# Nanobody interface with an MpsC domain-containing protein

The target is the Na+-translocating membrane potential-generating system MpsC domain-containing protein from Bacillota.

Target sequence: MGDNLINAFSREKTKPKLSEQQRKKLQHEFKLHMEQYFKQKLGKGVDYTKVTICEDMLVIRGEGFLTEPEKFIAQTPSGRRTIRAARSHVALQHFQDNIRYFEEKLGAKVIHNIGGMEPDKDFWMNTLIFDRSFT

Starting nanobody, numbered sequentially along the chain: DVQLVESGGGLVQAGGSLGLSCAASGTISGIAFPGWYRQAPGKQREMVATSLSEDRTLYADSAKGRFTISRDNAKNTVYLQMNSLKPEDTAVYYCNYLVYNAGAVGGNYWGQGTQVTVSS

The two are predicted to dock like this:
């Protein structure tokens, strides 16, 4: 507590776990951040976004991002494959736009990023794995 | 930005044919899925046909075997050839371009619509 320089340096390598209050606050903040991001990038809002911080993971999932044409296209197996591919084409940019934001807010580096979607259920999910645990 | 202009609508007798076209002005970059939708009085808008690629199309059941979607990517134009028209095909026909652009806001563009009326 009185050793400011050592604590600042140690904080980068041995950062304490999030309190329950800090975890819930960050989850809410990240939820709002992603909802604003999707509204700007998709041209429409999304129906539902949930953010969960658990151990070394940040899980972001959502519903209600398909446009009217995409809902029609997704009614067939061929259409679902096409929507999944087209959405994946832009998903890399969505990931890149937000990685630094999450790394800065959590004080850690992303080491894995995996995502996917189910177009027929209007659902997507992305998991970021960090180089340290938060809980 | 993208603007869509439909043409080719009109009045036709049952059993007749009509060709629609939709020209997109402006720059389309990225993946695009042009399509045709229609809305009859008192009904919800429905898909008629969508071009997913040069070789893959989706048709509504009501359009299969009678309607053909085609596209000319060089002209940013999509066409709908409608044959064996029936009175139940009467509707406003809308062109739609669904555009996926990496690193930018994706687009869902609609034309103003063109009336197709099939008399008995």
């Amino acid at each position: 507590m009185g050793d400011n320089l050592i604590n600042a340096f140690s904080r980068e390598k041995t950062k304490p776990k999030l309190s329950e209050q800090q975890r819930k606050k960050l989850q809410h903040e990240f939820k709002l951040h992603m909802e604003q991001y999707f509204k700007q990038k998709l041209g429409k809002g999304v129906d539902y976004t949930k953010v969960t911080i658990c151990e070394d993971m940040l899980v972001i999932r959502g519903e209600g991002f398909l446009t009217e044409p995409e809902k029609f296209i997704a009614q067939t197996p061929s259409g679902r494959r096409t929507i999944r591919a087209a959405r994946s084409h832009v998903a890399l940019q969505h990931f890149q736009d937000n990685i630094r934001y999450f790394e800065e807010k959590l004080g850690a580096k992303v080491i894995h990023n995996i995502g996917g979607m189910e177009p027929d259920k209007d659902f997507w999910m992305n998991t970021l794995i960090f180089d340290r645990s938060f809980t | 930005d993208v603007q869509l202009v439909e043409s080719g609508g009109g009045l036709v007798q049952a059993g007749g044919s009509l060709g629609l076209s939709c020209a997109a002005s402006g720059t389309i970059s990225g993946i695009a899925f042009p399509g045709w939708y229609r809305q009859a009085p008192g009904k919800q808008r429905e898909m008629v046909a969508t071009s997913l690629s040069e070789d893959r199309t989706l048709y509504a059941d009501s359009a299969k075997g009678r309607f053909t979607i085609s596209r000319d990517n060089a002209k940013n134009t999509v066409y709908l050839q409608m044959n064996s028209l029936k009175p139940e095909d009467t509707a406003v026909y809308y062109c739609n371009y669904l555009v996926y652009n990496a690193g930018a806001v994706g687009g869902n563009y609609w034309g103003q619509g063109t009336q197709v009326t099939v008399s008995s």

All structures and binding outcomes here are computational predictions, not measurements.

## CDR2 and CDR3 side chains

Step 1 introduces L58F/L98P into the nanobody, and predicted affinity is far lower than for the parent sequence, the best design so far. In the parent, L58 of CDR2 rests against target I73, and L98 of CDR3 against target E70. The variant cannot be placed reliably on the target. Proline removes a backbone hydrogen-bond donor and phenylalanine adds rigid bulk, so either could be responsible. Neither replacement is kept.

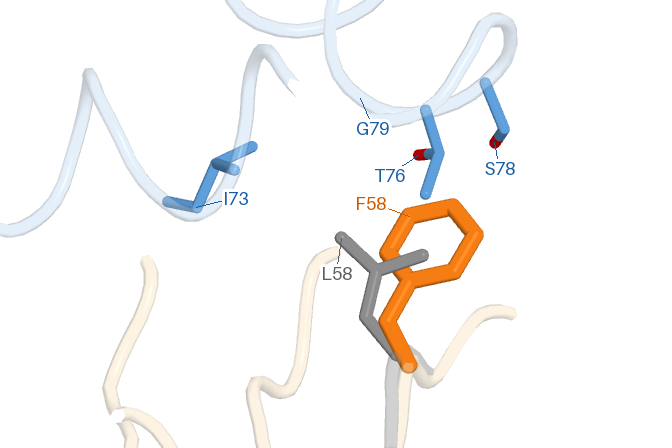
L58F is overlaid on the parent's pose near target I73, T76, S78 and G79, with the old side chain in gray, the new one in orange and target residues in blue. Dashes in these pictures mark polar contacts in a single prediction; the description keeps to bonds found in a majority of the models.

With G106K in step 2, predicted affinity is higher. The CDR3 glycine only grazes target K41, whereas the lysine forms a backbone-to-backbone hydrogen bond with K41 and lies against target L42. Framework E46 also gains contact with target F72. Since the new bond uses the main chain, the benefit may come from a better-positioned loop more than from the positive charge. This variant becomes the parent sequence.

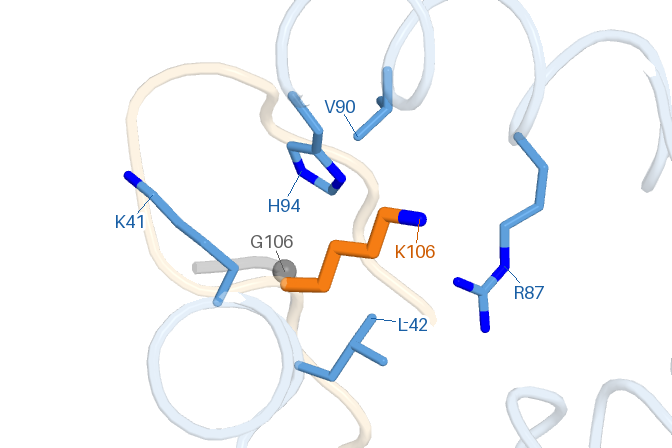
G106K is shown with target K41, L42, R87, V90 and H94.

Step 3, L58M/L98F/Y100N, gives much lower predicted affinity. The parent's L58 contacts target I73, and its L98 contacts P69 and E70. Its Y100 hydrogen-bonds to target E70 and lies against E70, A86, R87 and V90. Asparagine is probably too short to cover that surface, but the variant has no dependable pose and the loss cannot be assigned to one replacement. The parent is retained.

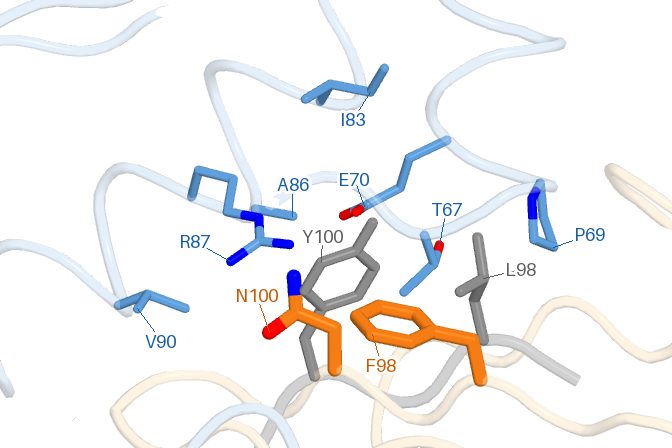
Y100N and L98F are shown with target T67, P69, E70, A86, R87 and V90.

## The base of CDR3

Predicted affinity is lower for N108F in step 4. The asparagine sits against target T67 and P69, while the phenylalanine meets P69, E70 and I73 in a different binding pose. The ring finds hydrophobic partners, but apparently at the cost of the arrangement that suits the rest of the nanobody. It is discarded.

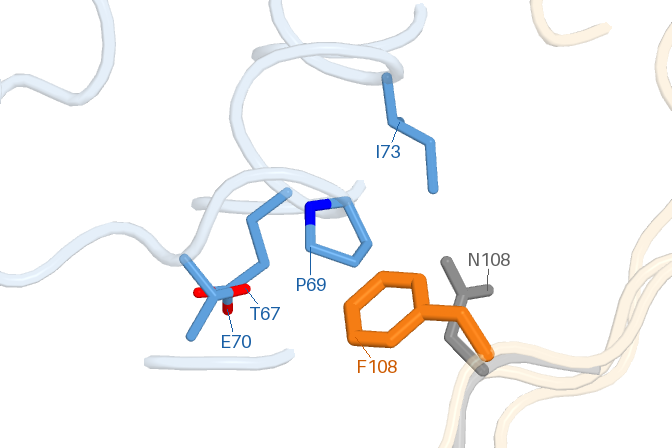
N108F is shown near target T67, P69, E70 and I73, with the parent overlaid on the new pose.

Step 5 combines L58I/N108D and yields higher predicted affinity. I58 only brushes target I73, T76 and G79, where leucine sat firmly against I73, and D108 has no persistent contact in place of those with target T67 and P69. The gains lie elsewhere in CDR3: the G103 backbone hydrogen-bonds to target H94, and V105 forms a main-chain hydrogen bond with target K41 and settles against L42.

Meanwhile, nanobody F33, E46 and K106 lose their contacts with target A86, F72 and L42, respectively. The pattern suggests that CDR3 reseats more favorably, although neither replacement can be credited alone. Both enter the parent sequence.

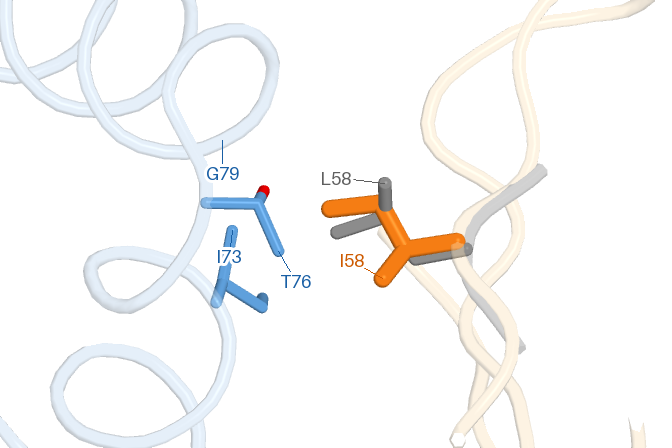
L58I is shown with target I73, T76 and G79.

## CDR1 and the tip of CDR3

For S29I/F33L/A102G in step 6, predicted affinity is higher. Position 29 has no lasting target contact as either residue. L33 lightly touches target I73 and T82, where phenylalanine rested on T82. G102 skims target V90 and Q93 and lacks the backbone hydrogen bond that alanine made to K41. Nanobody L52 gains contact with target S78. These mostly lighter contacts do not explain the improvement, and all three replacements are carried forward together.

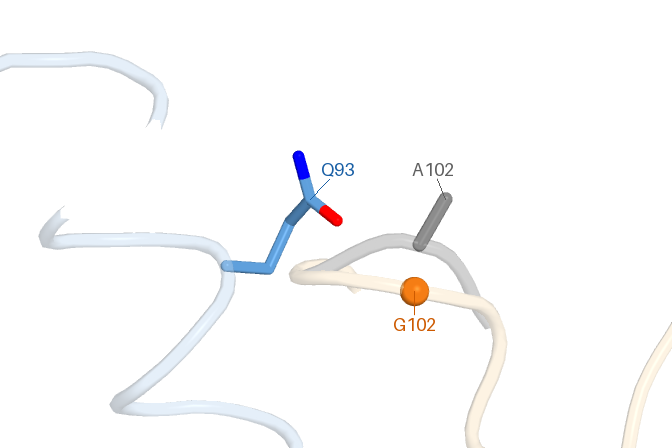
A102G is shown with target Q93.

Step 7 tests L52I/V105S/G107S, for which predicted affinity is far lower. In the parent, L52 lies against target S78 and T82, and G107 grazes T67 and P69. V105 pairs its backbone with target K41 and nestles against L42, R87 and V90. No reliable complex emerges for the variant. Serine would give up valine's nonpolar surface, though the altered branching at 52 or the lost glycine flexibility at 107 could also matter. The parent is unchanged.

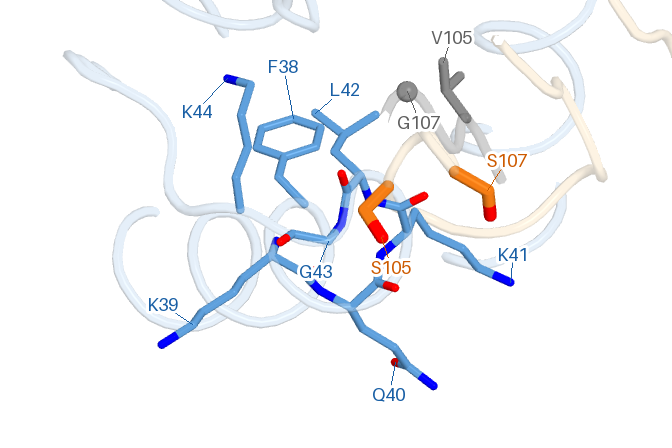
V105S and G107S are overlaid on the parent's pose near target Q40, K41, L42 and G43.

## The CDR2 edge and position 98

L52F, the sole replacement in step 8, results in much lower predicted affinity and is rejected. Leucine fits against target S78 and T82, but with phenylalanine the nanobody has no well-defined placement. Both side chains are hydrophobic, so this site appears to select for size and shape as well.

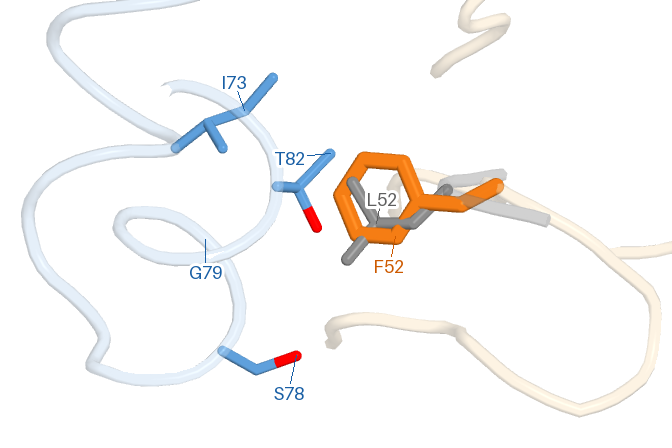
L52F is shown with target I73, S78, G79 and T82.

Predicted affinity is far lower in step 9, with L33V/L98M/V105L. The parent's L33 just reaches target I73 and T82, L98 contacts P69 and E70, and V105 sits against L42, R87 and V90 while bonding to the K41 backbone. The variant's binding mode is uncertain. Every replacement preserves nonpolar character, which again suggests a need for exact shape, without revealing at which position. None is adopted.

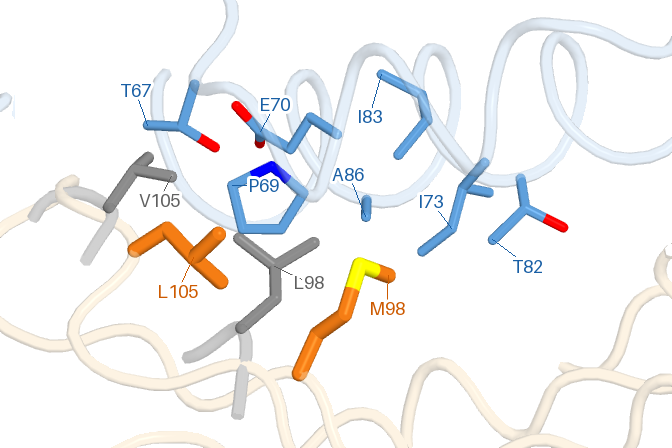
V105L and L98M are shown with target T67, P69, E70, I73, T82 and A86.

Step 10, R56L/T57S, leaves predicted affinity about the same. Nanobody R56 hydrogen-bonds to target S78, including its backbone, and to T82, but it also lies near the like-charged target R81. L56 only grazes S78, and position 57 makes no consistent contact before or after. Nanobody I58 gains contact with target T76, and Y100 with R87. These gains and relief from charge repulsion may offset the lost hydrogen bonds. The parent sequence stays in place.

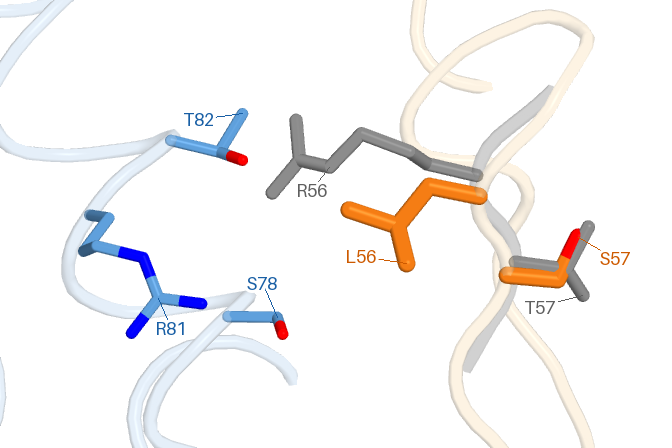
R56L and T57S are shown with target S78, R81 and T82.

In step 11, L98F alone gives far lower predicted affinity. Phenylalanine keeps leucine's contacts with target P69 and E70 and adds T67, while nanobody Y100 gains R87. However, framework Y37 loses target P69, W110 loses E68, and R45 loses its salt bridge to E68. The larger ring seems to displace the framework from the target, so a local gain costs contacts nearby. This replacement may also have contributed to the loss in step 3. L98 is retained.

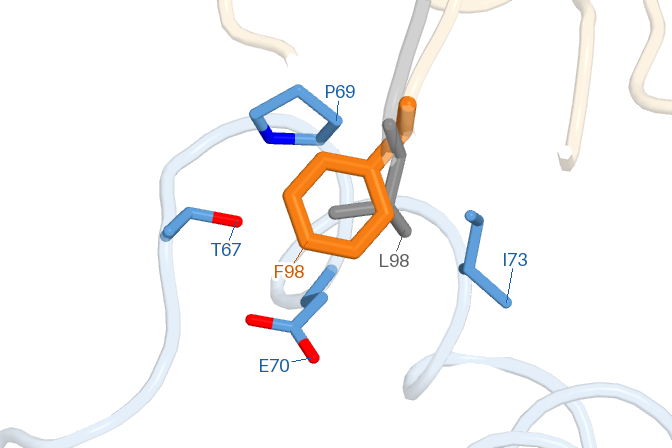
L98F is shown with target T67, P69, E70 and I73.

L52K/G107H in step 12 has much lower predicted affinity. The parent's L52 rests against target S78 and T82 and its G107 skims T67 and P69, but the variant's contacts cannot be established. Lysine would bring a charge into a site occupied by a nonpolar group, and histidine would add a ring where there was no side chain. Either is a plausible cause, and both are dropped.

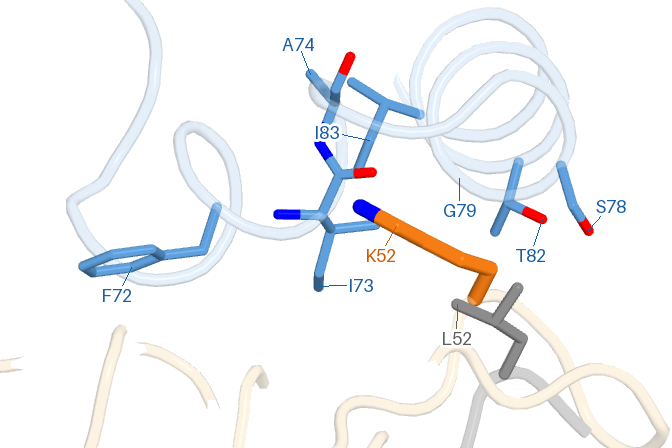
L52K is overlaid on the parent's pose near target I73, S78, G79 and T82.

## The face opposite target I73, T82 and A86

Step 13 makes the single replacement L33W, and predicted affinity is far lower. Leucine scarcely reaches target I73 and T82, whereas tryptophan presses against both and extends to I83 and A86. In CDR2, L52 shifts from target S78 to I73, and R56 loses a hydrogen bond to S78 along with its proximity to R81. The bulky indole probably moves CDR2 out of its preferred position. The parent keeps L33.

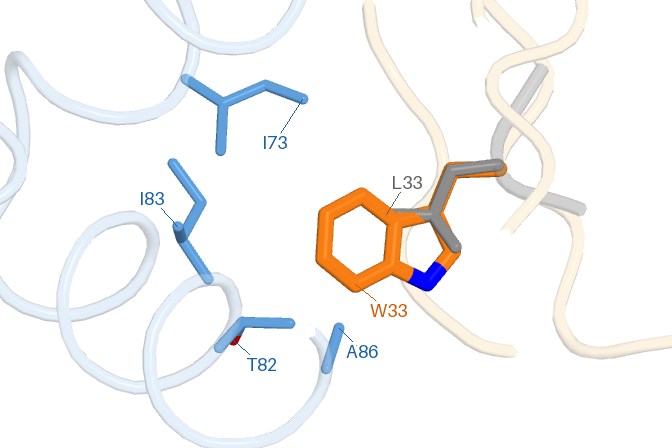
L33W is shown with target I73, T82, I83 and A86.

Much lower predicted affinity follows L33P/T50L/L98A in step 14. In the parent, L33 lightly touches target I73 and T82, T50 rests on I73, and L98 covers P69 and E70. The variant adopts no convincing pose. Proline could distort CDR1, leucine could crowd target I73, and alanine could leave a gap over P69, but these effects are not separated. The set is not carried forward.

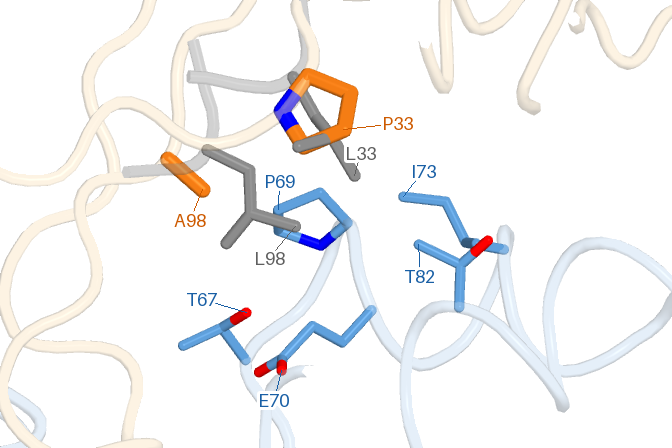
L98A and L33P are overlaid on the parent's pose near target T67, P69, E70, I73 and T82.

With L52F/Y100N/K106T in step 15, predicted affinity is far lower. The parent's L52 contacts target S78 and T82, Y100 bonds to E70 and lies against E70 and A86, and K106 now only brushes Q40 and G43. The variant has no trustworthy placement. Because L52F has the same effect by itself, this result says little about the other two replacements. The parent is retained.

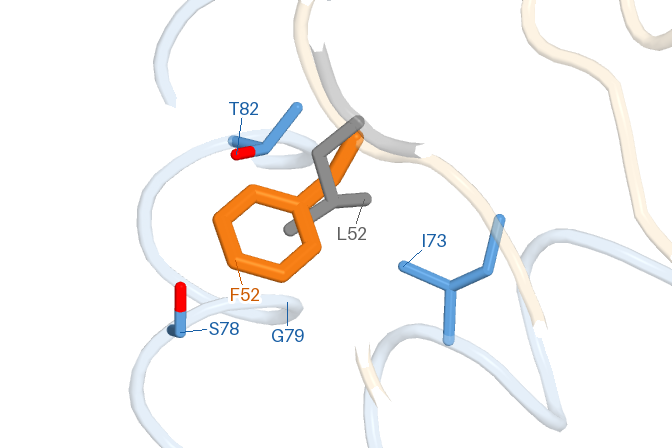
L52F is overlaid on the parent's pose near target I73, S78, G79 and T82.

Step 16 applies L52S/Y100Q, which gives much lower predicted affinity. Serine would offer less surface than leucine to target S78 and T82. Glutamine can donate a hydrogen bond, as tyrosine does to target E70, but lacks the ring that lies against E70 and A86. With no reliable pose for the variant, both explanations remain inferences. Neither replacement is kept.

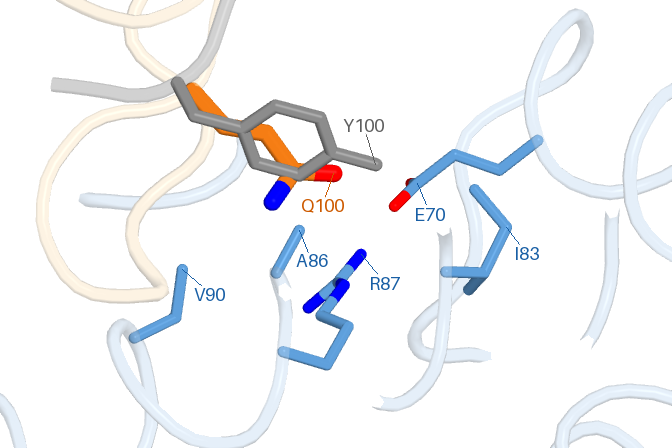
Y100Q is overlaid on the parent's pose near target E70, I83, A86, R87 and V90.

## The complex as a whole

The best design is the parent sequence from step 6, carrying S29I/F33L/L58I/A102G/G106K/N108D. Its predicted affinity is far higher than that of the starting nanobody, and its interface is modelled with confidence.

Final sequence: DVQLVESGGGLVQAGGSLGLSCAASGTIIGIALPGWYRQAPGKQREMVATSLSEDRTIYADSAKGRFTISRDNAKNTVYLQMNSLKPEDTAVYYCNYLVYNGGAVKGDYWGQGTQVTVSS

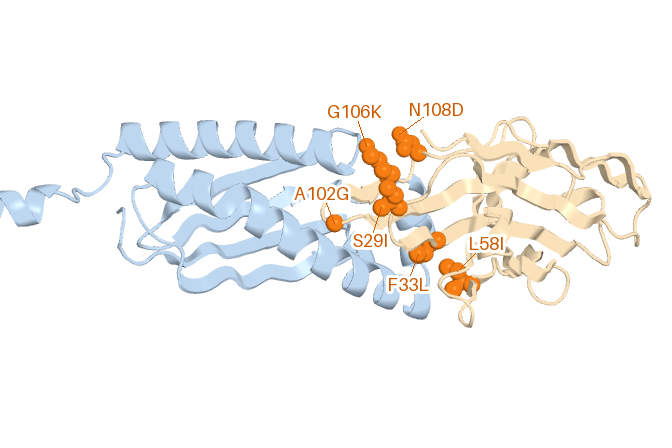
The final complex is shown with the target in pale blue, the nanobody in pale orange and the side chains that differ from the start as orange spheres.

The predictions favor a close fit to the target's helical stretch from E68 to I73. Nanobody Y37, M47, N96 and L98 cover target P69 and F72, while T50 and I58 meet I73. Target E68 takes a positive partner in R45 and also contacts W110. Target E70 and A86 suit Y100, which supplies both a hydrogen-bond donor and an aromatic surface, although tyrosine is never replaced on its own.

Leucine is favored at nanobody positions 52, against target S78 and T82, and 98, against P69 and E70. Every variant that changes either has far lower predicted affinity, though only phenylalanine is tested singly. Position 56 appears more tolerant. In CDR3, the predictions favor backbone hydrogen bonds from G103 to target H94 and from V105 to K41, with the compact valine side chain against L42, R87 and V90.

The predictions argue against added aromatic bulk, specifically tryptophan at 33 and phenylalanine at 52, 98 or 108. Where such a ring gains contacts, it also shifts the pose or disturbs neighboring interactions. They favor moderately sized side chains that let the framework, CDR2 and CDR3 engage the target together.